Shaping a nanobody against a VRR-NUC domain

A tyrosine on a helix near the target's C-terminus offers a binder both an aromatic ring to pack against and a hydroxyl to hydrogen bond with. The target is a VRR-NUC domain-containing protein from Pseudomonadota, and the binder is a 126-residue nanobody. Every structure here, and every gain, loss or tie, is a computational estimate rather than a measurement.

Target sequence: MLEKEIEKYLCDQIKKVGGTCEKFTSPNRRSVPDRLITLPFQPIFFVECKAPKKKPTEAQERDHQRRREMGVHVYVIDSKESVDTLLLYRLPVEGDYAH

Starting nanobody: QVQLVESGGGLVQAGGSLRLSCAASGNIYSINIYGWYRQTPGSQRELVATIEFRGGGGAGNTNYVDSVKGRFTISGDNAKNTVYLQMSSLKPEDTAVYYCNLLDIDERRGLLYTYWGQGTQVTVSS

Co-folded model of the target and the binder:
Amino acid sequence: MLEKEIEKYLCDQIKKVGGTCEKFTSPNRRSVPDRLITLPFQPIFFVECKAPKKKPTEAQERDHQRRREMGVHVYVIDSKESVDTLLLYRLPVEGDYAH
Amino acid sequence: QVQLVESGGGLVQAGGSLRLSCAASGNIYSINIYGWYRQTPGSQRELVATIEFRGGGGAGNTNYVDSVKGRFTISGDNAKNTVYLQMSSLKPEDTAVYYCNLLDIDERRGLLYTYWGQGTQVTVSS
């Protein structure tokens, strides 16, 4: 499965639950996460999309860690299953909005 | 590697009870979610109940789908990496293969891991 197919699946699933899945770029920084995700009444988070079994580069890991140190969530997905896992983790079954 | 082993399935008459167990082997992170899912032939696997552990040894946060509320109880002992599904007032429509799922979360690296058990058959006769 290609990285683009996984990224499309992520965005399709986010939209189905009322969220947004915007491509993230920064003119001042390379290696930023691929997607900025919003969900109703929840903190924003970022997602780095990878081809199956691939890991973030060292530059990406440094960028992700800087964001995590400031309390911003950055997740790494590499399959449809990891997207489904992320949604289960971030979308509460009974309306708990803060994870 | 984490492996999940379900047990406790079987044949029971309507109105009866069963207790399913799911034991996870291996090292898991302190933040994790177990789920019970069920599947009948020709249908998609559907969620039944979840229990989320956030570290610190608390009694996990539970959730249920409407069709099982009041009849099924999920519980767990995170120190033993084991969760249970107590099923009561069973109906023929509860007949399915029940699967344990574990979502194991490495928050420091943003990594999410999913594991599935082999499944255990539950059959409720009328």

Numbering is sequential along each chain, not an antibody scheme. That tyrosine is the target's Y89. At the start, the binder's I31 and I33 in CDR1 and I105 in CDR3 pack against it, and E107 hydrogen bonds to it. Further along CDR3, G110, L111 and L112 lie against the target strand bearing Y75 and V76. All changes are to the binder, and each design is made from the running best and compared with it, beginning with this starting sequence.

What does E107Y, in CDR3, do to predicted binding?

Result: It is weaker. The glutamate hydrogen bonds to the target's Y89, whereas the tyrosine variant yields no reliable pose. Replacing a flexible carboxylate with a bulky ring may spoil that bond or the loop's shape.

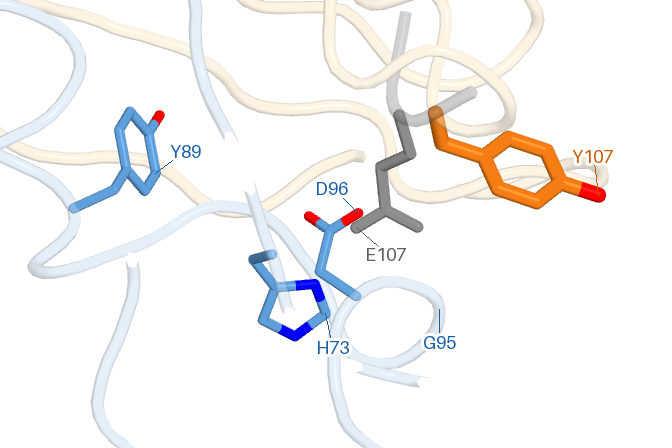
E107Y near target H73, Y89, G95 and D96, with the old side chain gray, the new one orange and the target's residues blue. The close-ups each come from a single predicted structure, whose polar contacts are dashed; only those that persist from model to model count as bonds in the text.

How does a design with R108E, R109Q and T114Y, all in CDR3, compare?

Result: It ranks worse and cannot be placed with confidence. R108 only grazes the target's Q65 and R68, T114 grazes target E81, and R109 bonds through its backbone to R68. These contacts do not reveal which change is responsible.

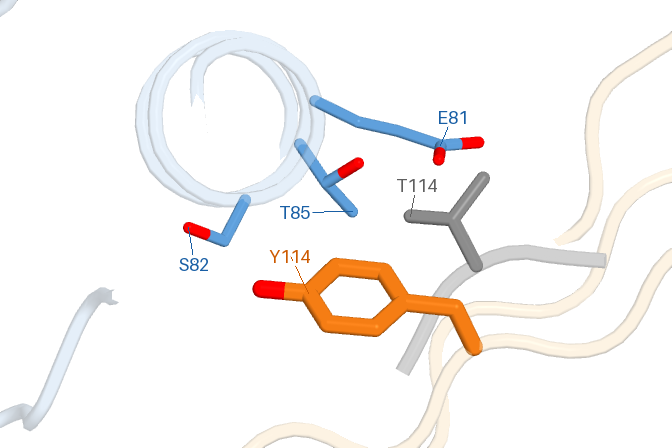
T114Y with target E81, S82 and T85.

What happens with E107D, R108S and L111S together?

Result: Predicted binding is reduced, again without a dependable pose. Aspartate shortens the side chain that reaches target Y89, and serine at 111 removes most of the surface that covers target V76. Either could matter, but neither is separated from R108S.

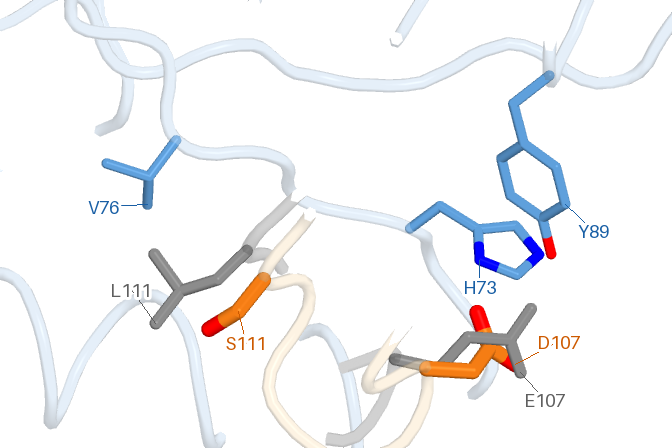
L111S and E107D laid onto the earlier pose, near target H73, V76 and Y89.

How do the CDR3 changes L103N, I105Y and G110I fare?

Result: The design is predicted to bind worse, and its position is uncertain. All of the replaced residues touch the target: L103 rests on T85, I105 rests on Y89, and G110 forms a backbone-to-backbone hydrogen bond with V76. The loss cannot be assigned to any one.

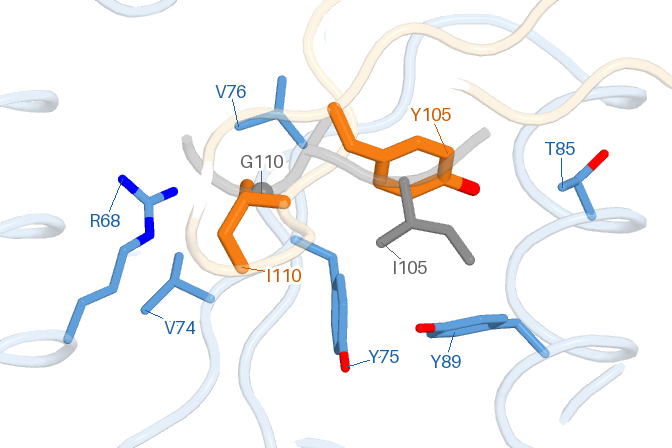
G110I and I105Y with target R68, Y75, V76, T85 and Y89.

What about I33V in CDR1, R54K in CDR2 and G110E in CDR3?

Result: This combination ranks worse, with no trustworthy pose. Valine trims a side chain that lies on target Y89, while R54 has no consistent contact to lose. Glutamate adds bulk and charge where the binder's backbone meets target V76, a plausible but unisolated cause.

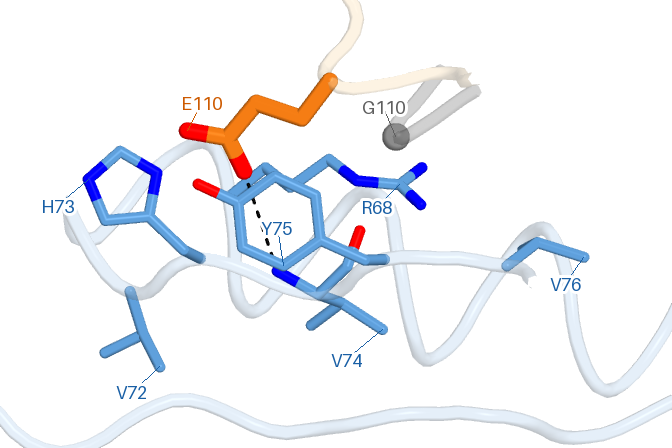
G110E beside target R68, V74, Y75 and V76.

What does G110R do by itself?

Result: Predicted binding is weaker, and the complex no longer settles into a clear pose. Glycine has no side chain and can adopt backbone angles that other residues disfavor. Its bond to target V76 probably depends on that close approach or that freedom.

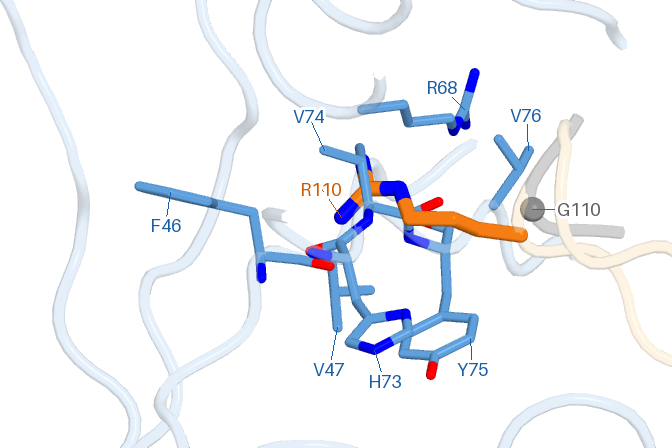
G110R laid onto the earlier pose, near target R68, V74, Y75 and V76.

How does G110N compare with the running best?

Result: It ranks worse and also lacks a reliable pose. Asparagine is neutral, smaller than arginine and relatively tolerant of glycine-like angles. Charge alone is therefore unlikely to explain the trouble beside target V76, and lack of room may contribute.

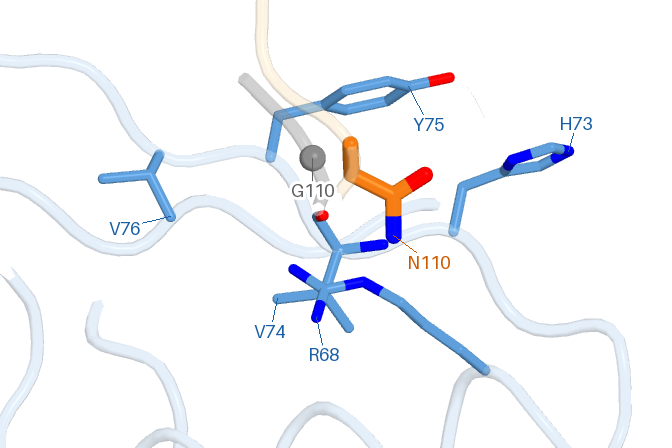
G110N laid onto the earlier pose, near target R68, Y75 and V76.

What follows from T50E in CDR2 with R108S and T114S in CDR3?

Result: Predicted binding is stronger, and this becomes the running best. The pose shifts. E50 lies against target V93, where threonine had no lasting contact. S108 makes backbone hydrogen bonds to target Q65 and R68, which arginine only brushed, and S114 settles on target T85. The binder's L47 also gains V93 and its L112 gains Y89, while L103 leaves T85.

Removing a positive charge near the target's R68 may help, but no change can be credited alone. R108S also appeared in a design that ranked worse, so its company matters.

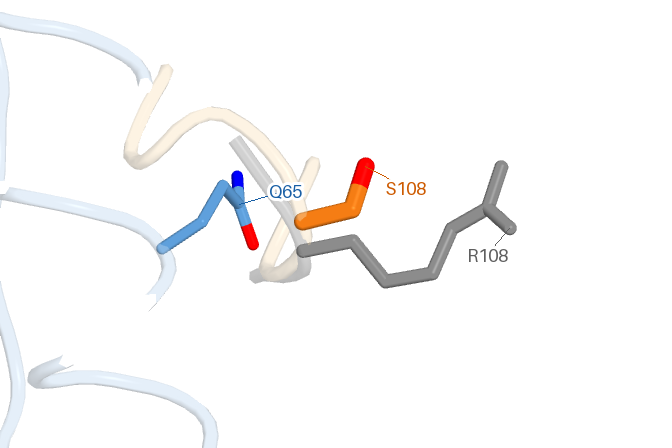
R108S beside target Q65.

What is the effect of L103I, in CDR3?

Result: The design ranks better and is carried forward. In the shifted pose, leucine contacts target L88 and Y89. Isoleucine keeps both and adds T85, although the binder's L112 loses that residue. The two side chains are isomers, so the gain probably comes from shape, with branching nearer the backbone fitting this helix face more closely.

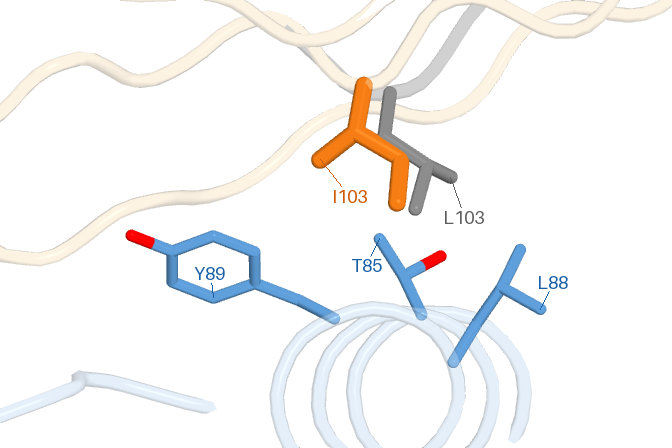
L103I with target T85, L88 and Y89.

How does I103W fare?

Result: Predicted binding is much weaker. Tryptophan gives up target L88 and Y89 to lie on E81, S82 and T85, hydrogen bonding to T85. The binder moves: I33 trades Y89 for L88, L47 loses V93, and S108 loses its bond to R68. New contacts from I31 to Y89 and from E107 to Y75 do not compensate. The large ring apparently cannot fit where isoleucine sits.

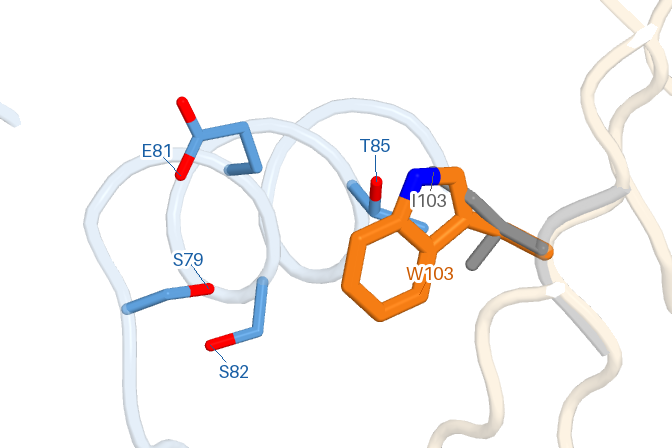
I103W, with the old binder laid onto the new pose, near target E81, S82 and T85.

What do N101S, G110P and S114F do together in CDR3?

Result: The design ranks far worse and has no dependable pose. Proline lacks the amide hydrogen and flexibility that G110 can bring to pairing with target V76. Phenylalanine may also crowd target T85, while N101 only skims target L88. Proline is a natural suspect, though it is not tested alone.

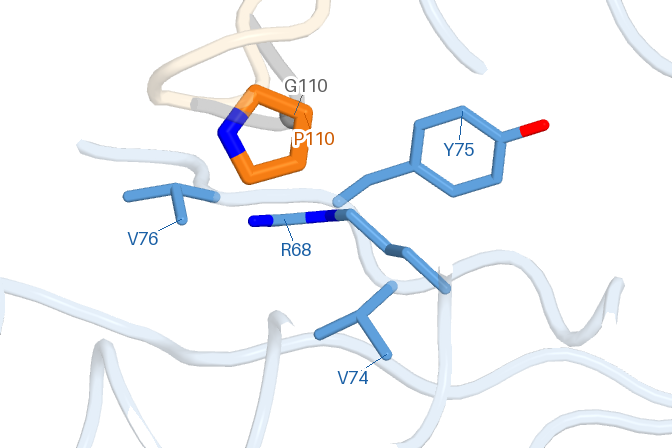
G110P laid onto the earlier pose, near target R68, Y75 and V76.

What is the outcome of G110H alone?

Result: Predicted binding is sharply reduced, and the binder cannot be placed reliably. Histidine puts a rigid ring where glycine's backbone meets target V76. The position seems just as restrictive in the improved design as in the starting one.

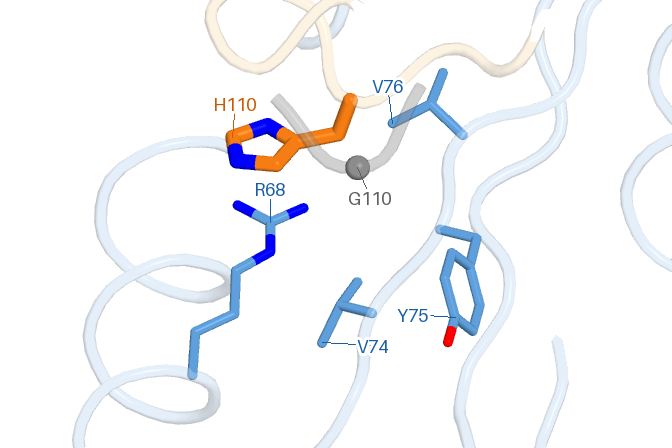
G110H beside target R68, V74, Y75 and V76.

How does the combination of E50D, L112F and S114G rank?

Result: It ranks worse. D50 hydrogen bonds to target H99, whereas E50 only brushes V93 in the running best. F112 spreads over target Y75, I77, S82, T85 and L86, but gives up leucine's contact with Y89, and G114 scarcely reaches T85. The lost packing may outweigh the additions; touching more residues does not guarantee a better prediction.

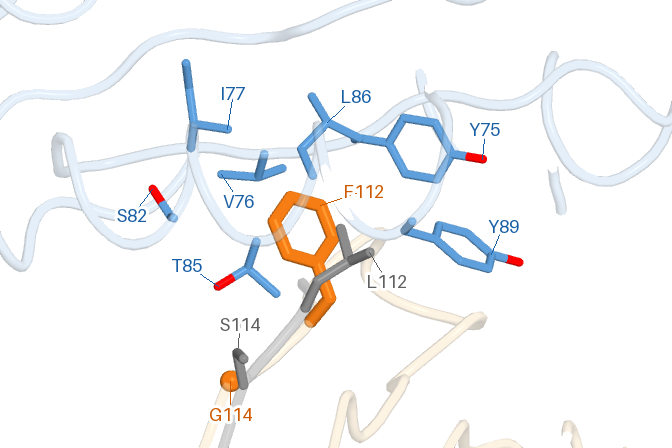
L112F and S114G with target Y75, I77, S82, T85, L86 and Y89.

What happens when I33V, E50K and I103F are combined?

Result: The design is predicted to bind far worse. Yet V33 still lies on target Y89, K50 lies on V93, and F103 covers T85, L88 and Y89 as isoleucine does. The contacts do not explain the drop. A shorter side chain at 33, reversed charge at 50 or extra bulk at 103 could each contribute.

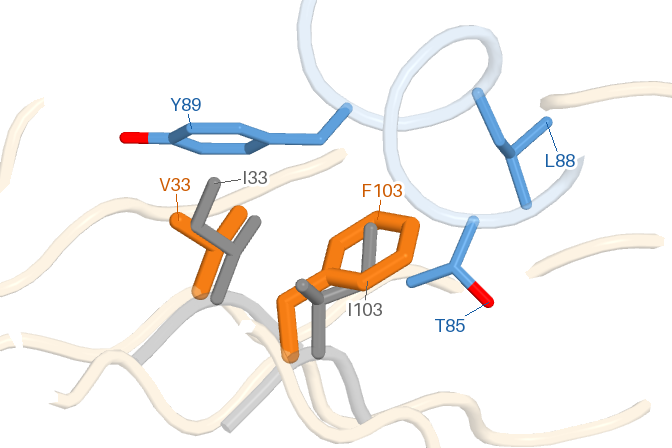
I103F and I33V with target T85, L88 and Y89.

What does G110S do?

Result: Predicted binding is much weaker, with no well-defined pose. Serine is among the smallest possible replacements, yet it fares like histidine. This suggests that pairing with target V76 needs glycine itself, for its conformation, its lack of a side chain, or both.

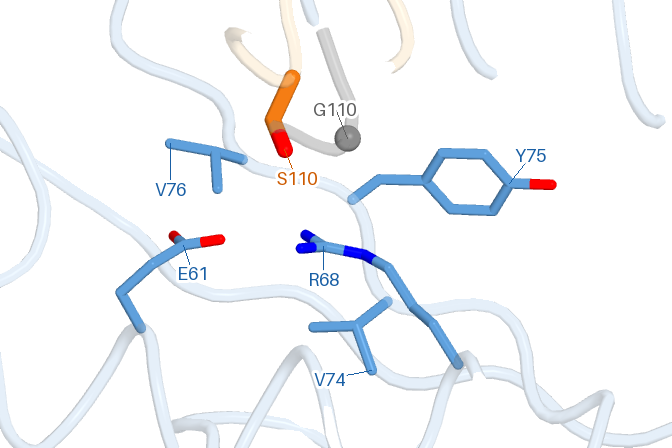
G110S laid onto the earlier pose, near target R68, Y75 and V76.

How does I103K compare?

Result: It ranks worse. Lysine retains target T85 and L88 but loses Y89, and the pose moves. As with tryptophan, I33 slips from Y89 to L88, L47 leaves V93, and S108 loses R68, although I31 and R54 pick up Y89. A long, charged side chain seems a poor match for this largely nonpolar patch.

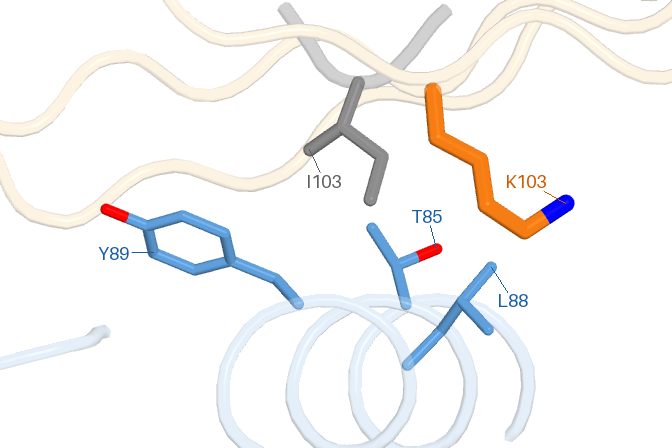
I103K with target T85, L88 and Y89.

What is the effect of R109K, in CDR3?

Result: Predicted binding is essentially unchanged, and the running best keeps arginine. Both residues hydrogen bond to target R68 through the backbone. That bond does not use the side chain, which probably explains why a swap that preserves charge matters little.

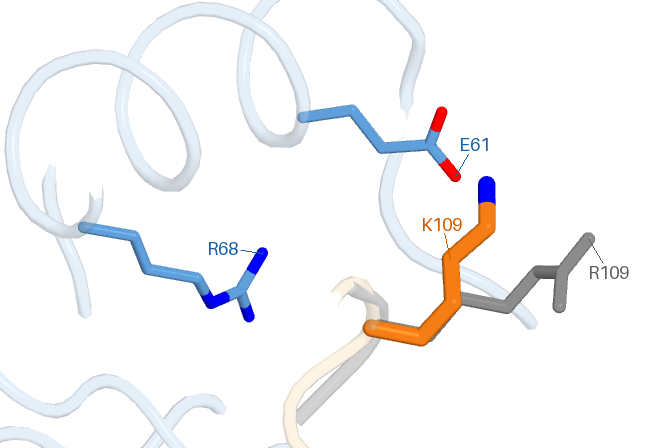
R109K near target E61 and R68.

And what of L111K?

Result: It ranks about the same, so leucine stays. Lysine still lies against target V76, presumably using its hydrocarbon stem, and adds a salt bridge to target D78. Exposed salt bridges often gain little because water competes for both charges, which may be the case here.

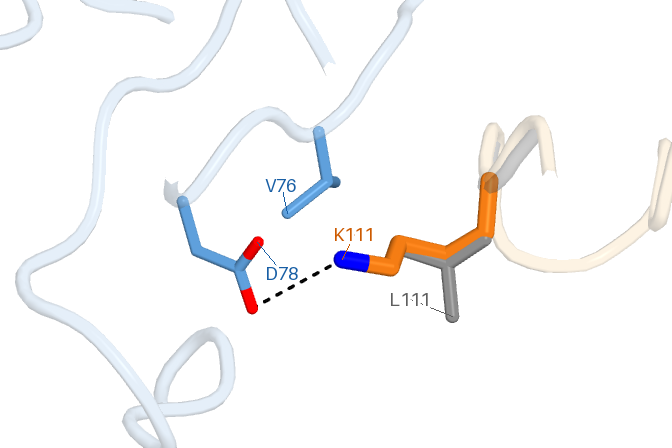
L111K with target V76 and D78.

How does I33M, in CDR1, fare?

Result: Predicted binding is improved, and this becomes the running best. Methionine keeps isoleucine's contact with target Y89 and also reaches H99. In CDR2, the binder's E52 now packs against Y89, and both E52 and R54 hydrogen bond to it. The longer, unbranched side chain may let these loops close around the tyrosine.

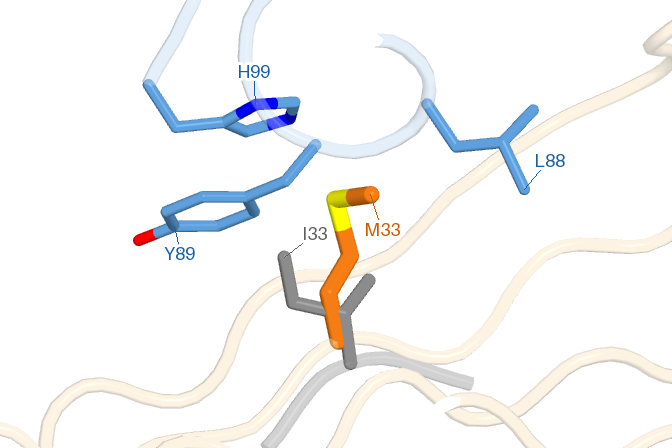
I33M with target L88, Y89 and H99.

The best design overall carries I33M, T50E, L103I, R108S and T114S. It ranks far better than the start, and its interface is predicted with confidence.

Final nanobody: QVQLVESGGGLVQAGGSLRLSCAASGNIYSINMYGWYRQTPGSQRELVAEIEFRGGGGAGNTNYVDSVKGRFTISGDNAKNTVYLQMSSLKPEDTAVYYCNLIDIDESRGLLYSYWGQGTQVTVSS

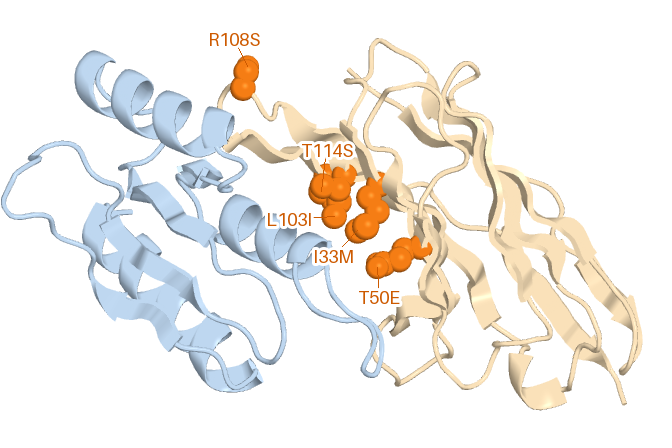
The whole final complex, with the target pale blue, the binder pale orange and the side chains that differ from the start as orange spheres.

The predictions favor a binder that surrounds the target's Y89, with nonpolar packing from M33, I103, I105 and L112 and hydrogen bonds from E52 and R54. Position 33 does best with flexible methionine. Position 103 does best with compact, branched isoleucine against target T85, L88 and Y89, with small S114 also on T85. Toward the target's tail, the binder's L47, E50 and N63 rest on V93, and E50 bonds to H99, although that glutamate is never tested alone.

Along the target's strand, the predictions favor glycine at binder position 110 to pair with V76, flanked by L111 on V76 and L112 on Y75 and L86. The backbone of binder residues 107 to 109 holds target R68. Lysine is tolerated at 109 and 111 without a predicted gain. The changes to avoid are any replacement of G110, tryptophan or lysine at 103 and, on the evidence of the starting design, tyrosine at 107.